Target, a J517_1871 family lipoprotein from Alcaligenes faecalis: MRIFGALVVTAALSGCASPLDDMLNNRYAEVVPVAPSADIVGTWTGTAGPYLMTIQINADGRGVSCWSFLEKNALGSTKYSNGRLYFQDGASYELKRSGDKLLGDSGYTGAKVVVFVPDGNLIEASPYCKNNMS

Starting antibody Fv: VH: EVQLVQSGGDLVQPGGSLRLSCAVSGFTISSYAMTWVRQAPGRGLEWVSLIIPGDITSYADSVKGRFTISRDNSKNTLYLQMNSLRVEDTAVYYCARDLFRFLLQGAFAYWGQGTLVTVSS VL: DIQMTQSPSALSASVGDRVTITCQASQDISDLLNWYQQKPGKAPKLLIYDADTLHTGVPSRFSGGGSGTDFTFTISSLQPEDIATYYCHQVTPRSITFGQGTKVELK

The site combined a helical patch (Pro19, Leu20), strand residues (Tyr51, Leu52, Phe69, Lys72) and neighbouring loops (Gly49, Pro50, Leu70, Gly110 to Lys112). CDR-H3 initially spanned its nonpolar surface, CDR-H2 and CDR-L3 met the stretch around Phe69, and VL Asp31 and Asp50 formed salt bridges with Lys112. Antibody residues are labelled VH or VL and numbered sequentially along each chain; unlabelled residues belong to the target. All structures and effects described here were predicted computationally, and none was checked by experiment. Each variant was built on, and compared with, the best design so far, termed the template.

Variant 1 replaced VH Thr57 with Gln and VL Thr92 with Tyr, and was predicted to destabilize the complex severely. In the template, VH Thr57 made a backbone hydrogen bond to Lys72, while VL Thr92 only grazed Pro50, Phe69 and Leu70. The variant could not be placed reliably, so its contacts were unknown and neither replacement could be singled out.

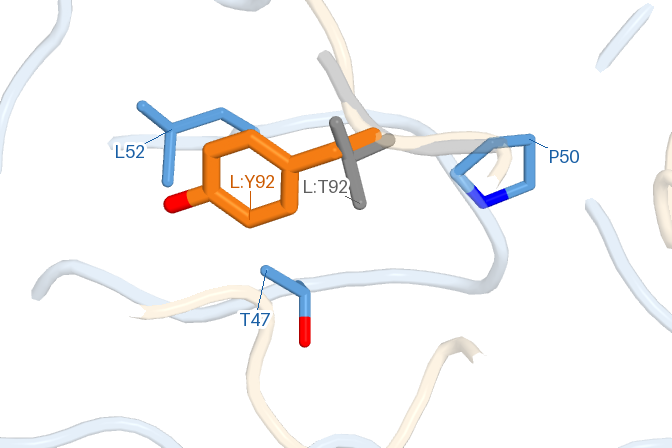
VL Thr92 to Tyr near Thr47, Pro50 and Leu52, with the old side chain gray, the new one orange and target residues blue. The close-ups each come from a single predicted structure, whose polar contacts are dashed; the text follows the consensus of the predictions, so the two can differ.

Variant 2, VH Ile52 to Asn with VL Thr92 to Pro, was expected to reduce affinity sharply. VH Ile52 had made only marginal contact with Tyr51, and again no dependable pose emerged. Both variants so far had altered VL Thr92, which may help shape CDR-L3, although the accompanying replacements could also have been responsible.

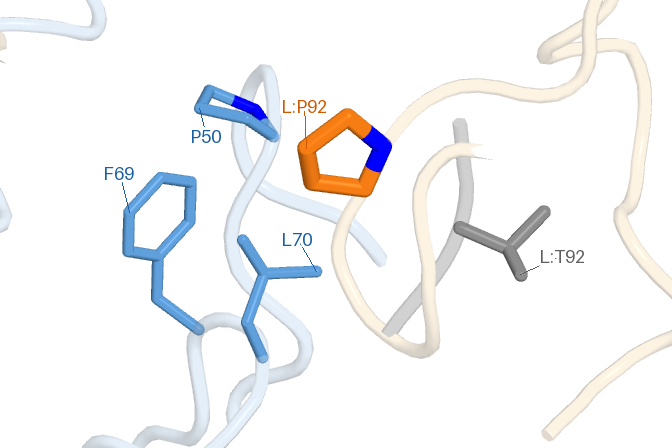
VL Thr92 to Pro, shown with Pro50, Phe69 and Leu70.

In variant 3, VH Ser58 to Asn and VL Pro93 to Arg were predicted to stabilize the complex greatly. VH Asn58 packed against Leu70, which the serine had only brushed. VL Arg93 gave up the proline's packing on Pro50 and Tyr51, but retained the Leu52 contact and the main-chain hydrogen bond to Leu70. It also reached Ser68 and added a main-chain bond to Pro50. Unlike proline, arginine has a backbone NH to donate, which plausibly contributed. This variant became the template.

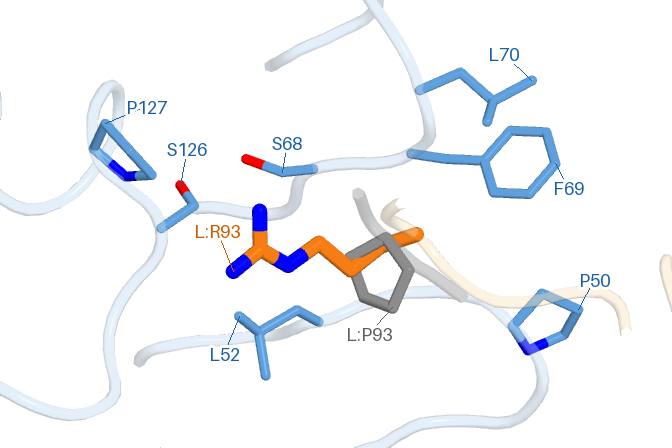
VL Pro93 to Arg among Pro50, Leu52, Ser68 and Leu70.

Variant 4 combined VH Arg101 to Asn, VH Leu103 to Phe and VL Val91 to Ile, and was expected to enhance affinity. VH Phe103 kept the leucine's contacts with Gly110 and Ala111 and extended to Tyr108, suggesting that a broader aromatic face suited this loop. VL Ile91 covered Pro50 and Phe69 as valine had, and VH residue 101 exchanged a glancing contact with Leu20 for one with Pro19. All three replacements were carried forward, their separate contributions unresolved.

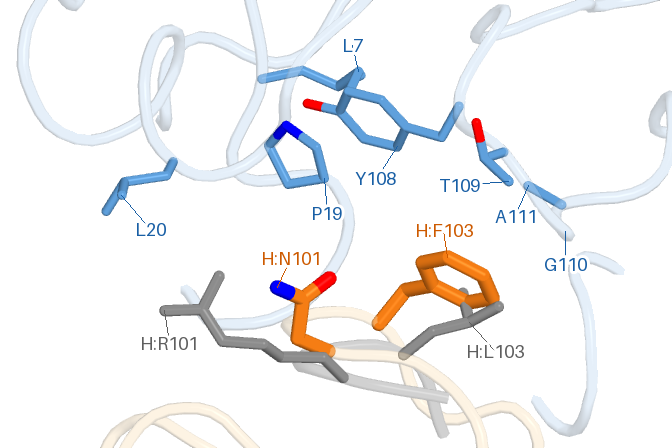
VH Leu103 to Phe and VH Arg101 to Asn, with Pro19, Leu20 and Tyr108 to Ala111.

Variant 5 carried VH Phe100 to Tyr, VL Leu32 to Val and VL Asp50 to Tyr; a large loss of affinity was predicted. VH Tyr100 added Thr109 to its Gly110 contact, and VL Val32 stayed against Gly49. VL Tyr50 packed on Gly49 and Lys112 and hydrogen-bonded to the latter through the backbone, but could not preserve the aspartate's salt bridge. Elsewhere, VL Ser30 gained Thr47, a salt bridge between VH Lys64 and Glu71 disappeared, and VH Phe103 left Gly110 and Ala111. The new packing apparently did not compensate for these losses.

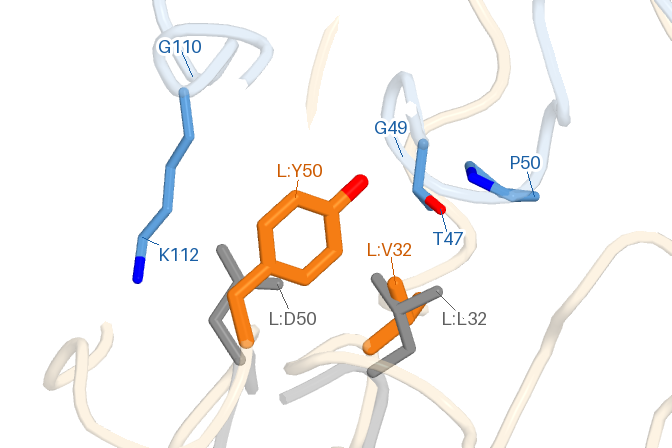
VL Asp50 to Tyr and VL Leu32 to Val beside Gly49, Pro50 and Lys112.

Replacing VH Pro53 with Leu and VH Leu104 with Tyr (variant 6) was predicted to destabilize the complex. VH Leu53 reached Pro19, Leu20 and Met23, where proline had made no persistent contact. However, VH Tyr104 only skimmed Gly49 and Pro50, whereas leucine had packed against Pro50, Tyr51 and Phe69. The pose shifted, bringing VH Ile52 onto Tyr51 and taking VH Phe103 off Gly110. The larger ring seemed to fit poorly in this form of CDR-H3.

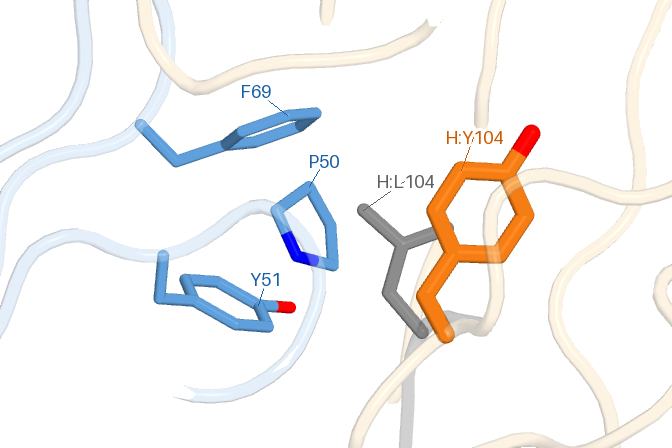
VH Leu104 to Tyr, shown with Pro50, Tyr51 and Phe69.

Variant 7, VH Ser30 to Asn with VL Ile29 to Val, was expected to leave affinity essentially unchanged. Neither position engaged the target consistently before or after replacement, and the template was retained.

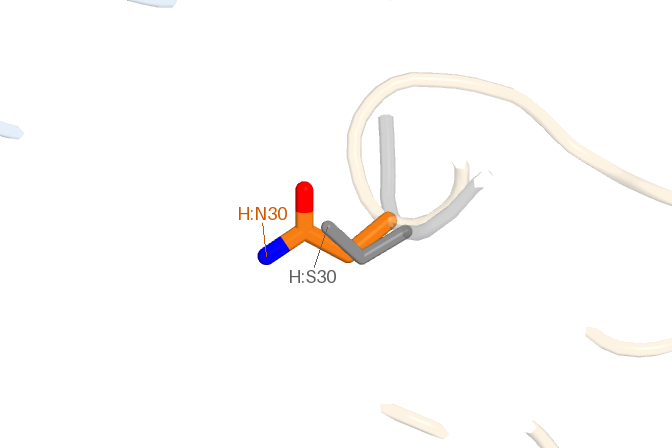
VH Ser30 to Asn, with no target residue near enough to be drawn.

Variant 8 paired VH Pro53 to Leu with VH Gln105 to Pro and was predicted to be strongly destabilizing. VH Leu53 again met Pro19, Leu20 and Met23, and VH Pro105 packed on Pro50 and Phe69, where glutamine had only grazed Pro50 and Gly110. In the shifted pose, VH Phe102 took over Gly110 and Ala111 from VH Phe103, and VH Leu104 lost Pro50 while gaining Ala48. Proline restricts the backbone and may have imposed a loop shape that leucine filled poorly.

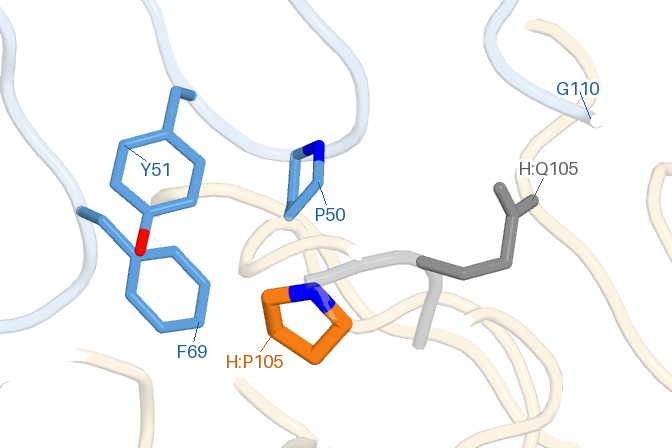
VH Gln105 to Pro near Pro50, Tyr51, Phe69 and Gly110.

For variant 9, comprising VH Thr57 to His, VL Ile91 to Val and VL Ser95 to Thr, a steep fall in affinity was expected. The original residues had bonded to Lys72, packed on Pro50 and Phe69, and brushed Leu70, respectively. No reliable pose was obtained. Because earlier templates had accommodated VL Val91, suspicion fell on the other replacements, particularly that of VH Thr57, which variant 1 had also altered.

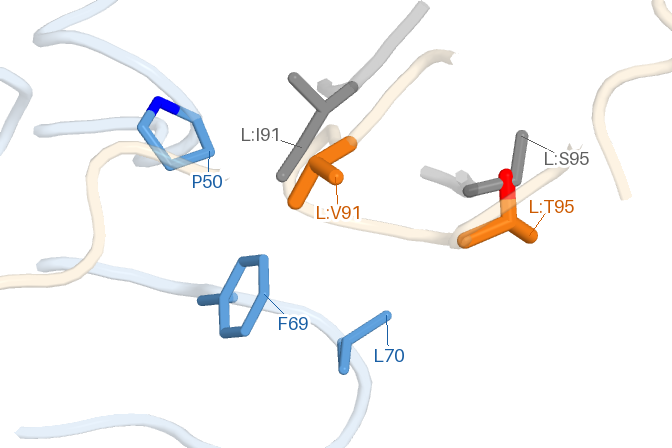
VL Ile91 to Val and VL Ser95 to Thr, with Pro50, Phe69 and Leu70.

Variant 10 introduced VH Phe100 to Tyr and reverted VL Ile91 to Val and VL Arg93 to Pro. It was predicted to destabilize the complex markedly. The first two positions kept their partners. VL Pro93 regained packing on Pro50 and Tyr51 but lost Ser68, Ser126 and the main-chain bond to Pro50. This mirrored variant 3 and supported a role for VL Arg93, without isolating it.

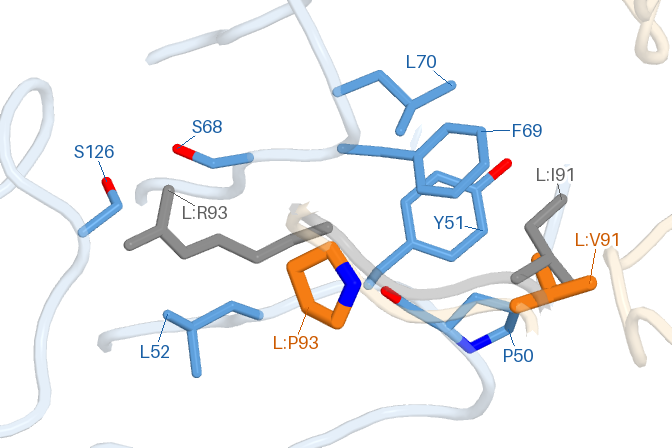
VL Arg93 to Pro and VL Ile91 to Val among Pro50, Leu52, Ser68, Phe69 and Ser126.

Variant 11 brought together VH Pro53 to Leu, VH Leu104 to Tyr and VH Gln105 to Pro, and was expected to enhance affinity. The pose shifted, with VH Leu53 on Pro19 and Leu20, VH Tyr104 along Ala48, Gly49, Pro50 and Tyr51, and VH Pro105 on Pro50 and Phe69. VH Phe102 now covered Tyr108 to Ala111, while VH Phe103 left Gly110 and Ala111 and lay against Pro19, Met23, Ala91 and Tyr108.

Variants 6 and 8 had each lacked just one of these replacements, so in the presence of VH Leu53 the tyrosine and proline were favorable only together. The proline probably positioned the tyrosine ring while taking over the Phe69 contact that leucine had supplied. This variant became the template.

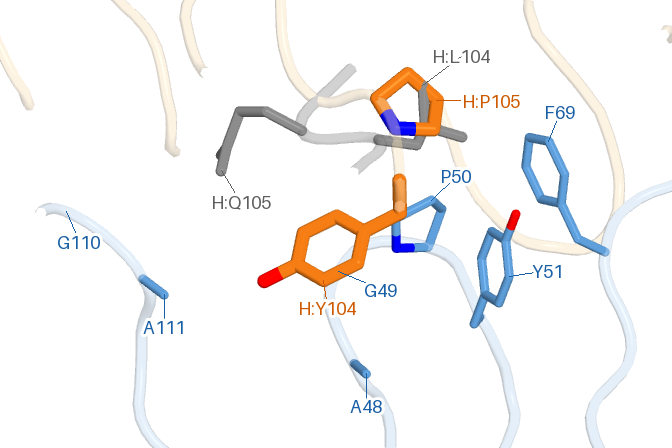
VH Leu104 to Tyr and VH Gln105 to Pro beside Ala48 to Tyr51 and Phe69.

In variant 12, VH Phe100 to Tyr, VH Phe102 to Gly and VH Phe103 to Trp were predicted to reduce affinity. VH Tyr100 remained on Gly110, but VH Gly102, having no side chain, lost all packing on Tyr108 to Ala111, a likely cost. VH Trp103 kept Pro19 and gained Asp89 and a backbone hydrogen bond to Tyr51, at the expense of Met23, Ala91 and Tyr108. VH Ile56 also parted from Trp67.

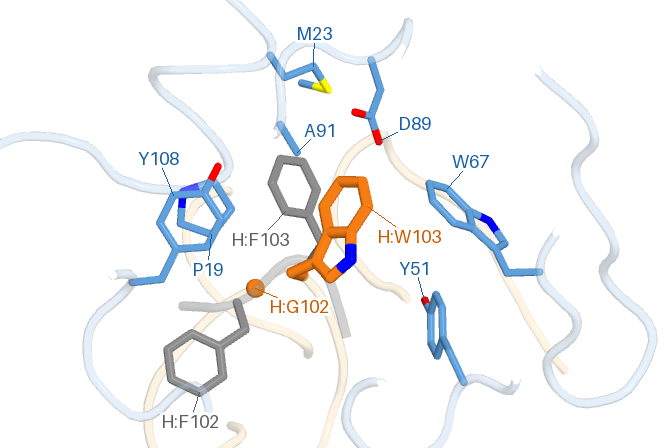
VH Phe103 to Trp and VH Phe102 to Gly, with Pro19, Met23, Tyr51, Asp89 and Tyr108.

Variant 13, VH Gly54 to Leu with VH Asn101 to Tyr, was predicted to destabilize the complex substantially. VH Leu54 firmed up a marginal contact with Met23, and VH Tyr101 traded packing on Pro19 for packing and a hydrogen bond with Ser18. The contact between VH Ile56 and Trp67 was again lost. These changes did not readily explain so large an effect; CDR-H2 may have needed the backbone freedom of glycine.

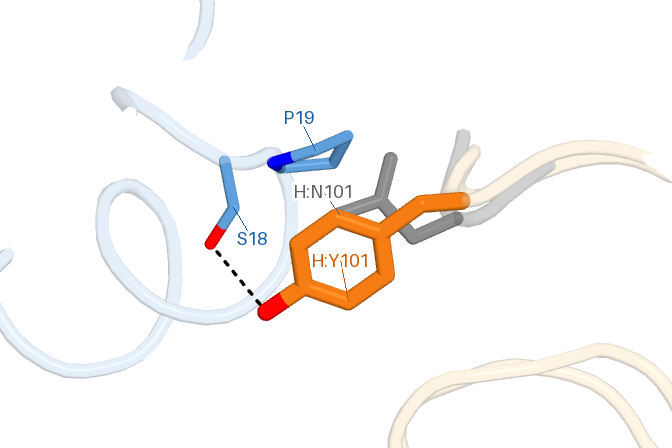
VH Asn101 to Tyr next to Ser18 and Pro19.

With VH Ser31 to Ile and VH Phe103 to Val, variant 14 was expected to have much lower affinity. VH Ile31 packed on Leu20, which serine had scarcely reached. VH Val103 retained only Pro19, evidently too short to span Met23, Ala91 and Tyr108 as well, and VH Ile56 once more lost Trp67.

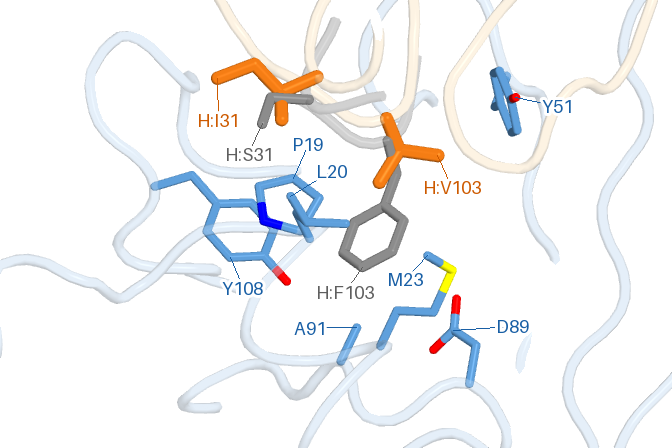
VH Phe103 to Val and VH Ser31 to Ile, with Pro19, Leu20, Met23, Ala91 and Tyr108.

Variant 15 replaced VH Ser30 with Asn and VH Ile52 with Ser, and was predicted to stabilize the complex. VH Asn30 grazed Leu20 just as serine had, and VH Ser52 gave up a faint contact with Tyr51, so the contacts did not account for the gain. VH Asn30 had appeared in the neutral variant 7, hinting that the smaller VH residue 52 mattered more, but the template had changed since then. Both replacements were carried forward.

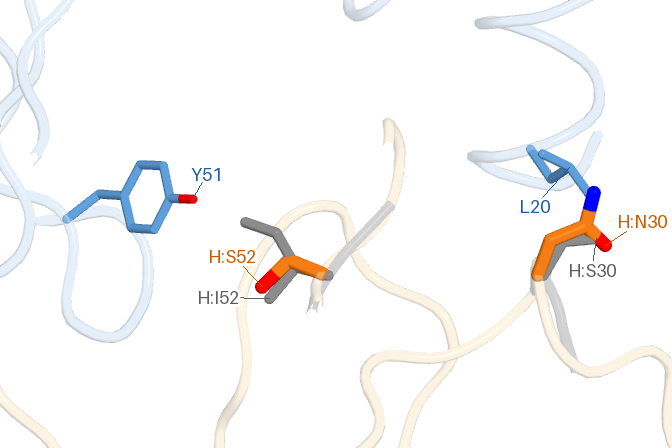
VH Ser30 to Asn and VH Ile52 to Ser, shown with Leu20 and Tyr51.

Variant 16, VH Asn101 to Thr with VL Asp31 to Glu, was expected to reduce affinity. VH Thr101 only brushed Ser18 and Pro19, where asparagine had packed on Pro19, and VH Phe103 exchanged Met23 for Asp89. VL Glu31 lost the salt bridge to Lys112 despite keeping its charge, presumably because the extra methylene displaced the carboxylate.

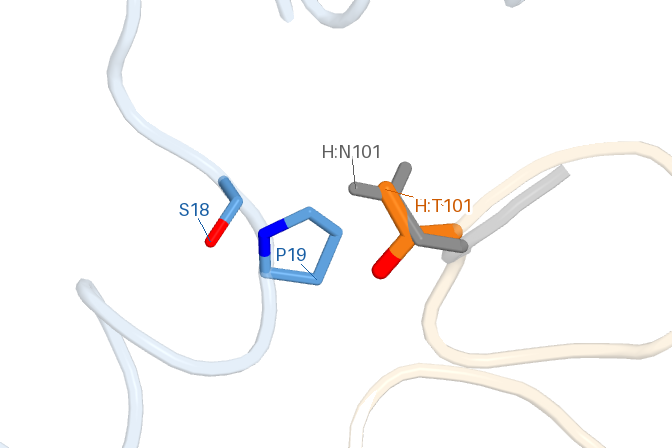
VH Asn101 to Thr beside Ser18 and Pro19.

Variant 17 combined VH Tyr59 to Ser, VL Arg93 to Ser and VL Ile96 to Thr, and was predicted to destabilize the complex severely. In the template, VH Tyr59 had lightly touched Glu71, VL Arg93 had bonded to Pro50 and Leu70 and packed on Leu52, and VL Ile96 had packed on Leu70. The variant's pose was too uncertain to interpret. Smaller polar residues may have left the two leucines poorly covered, although serine could in principle have made the same backbone bonds.

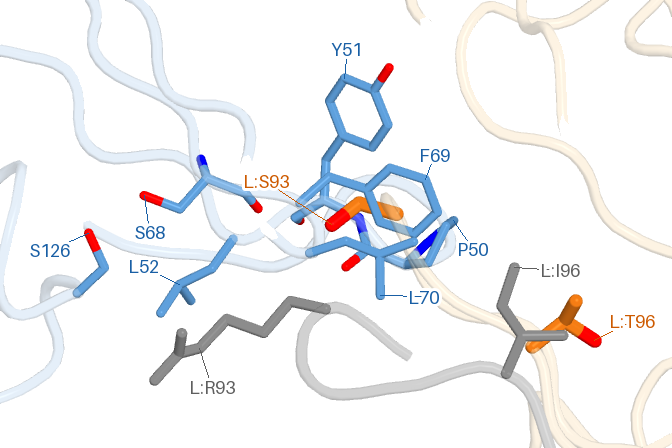
VL Arg93 to Ser and VL Ile96 to Thr, superposed on the template's pose, with Pro50, Leu52, Ser68 and Leu70.

Variant 15 was the best design overall, with a confidently modelled interface and a predicted affinity far above that of the starting Fv. It had acquired VH Asn30, Ser52, Leu53, Asn58, Asn101, Phe103, Tyr104 and Pro105, together with VL Ile91 and Arg93.

Final sequence: VH: EVQLVQSGGDLVQPGGSLRLSCAVSGFTINSYAMTWVRQAPGRGLEWVSLISLGDITNYADSVKGRFTISRDNSKNTLYLQMNSLRVEDTAVYYCARDLFNFFYPGAFAYWGQGTLVTVSS VL: DIQMTQSPSALSASVGDRVTITCQASQDISDLLNWYQQKPGKAPKLLIYDADTLHTGVPSRFSGGGSGTDFTFTISSLQPEDIATYYCHQITRRSITFGQGTKVELK

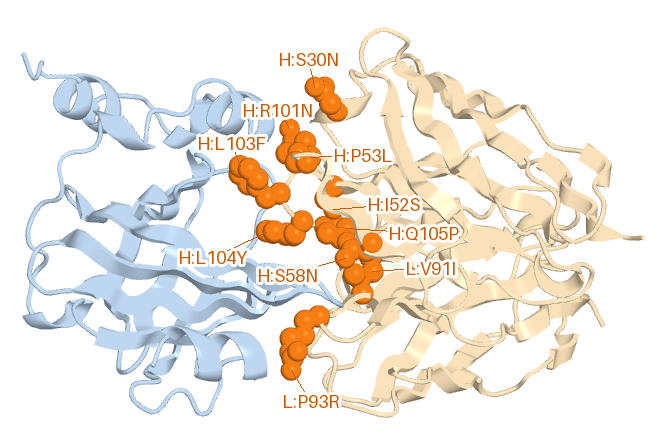
The final complex, with the target pale blue, the antibody pale orange and side chains that differ from the start as orange spheres.

Taken together, the predictions favored broad nonpolar coverage by CDR-H3. VH Phe100 and Phe102 lay over the loop around Gly110, VH Phe103 spanned Pro19, Met23, Ala91 and Tyr108, and the paired VH Tyr104 and Pro105 covered Ala48 to Tyr51 and Phe69. VH Leu53 and Asn101 flanked Pro19. Around Phe69 and Leu70, the favored residues were hydrophobic (VH Trp47 and Leu50, VL Ile91 and Ile96), with VH Ile56 on nearby Trp67. Polar anchors came from the backbone bonds of VL Arg93 to Pro50 and Leu70 and of VH Thr57 to Lys72, a hydrogen bond from VH Asn58 to Glu71, and the short acidic side chains of VL Asp31 and Asp50 at Lys112.

The predictions disfavored variants that shrank VH Phe102 or Phe103, introduced only one of VH Tyr104 and Pro105, disturbed either salt bridge to Lys112, or replaced VH Gly54, VH Thr57, VL Thr92 or VL Arg93. Because every variant carried more than one replacement, these single-position preferences remained inferences.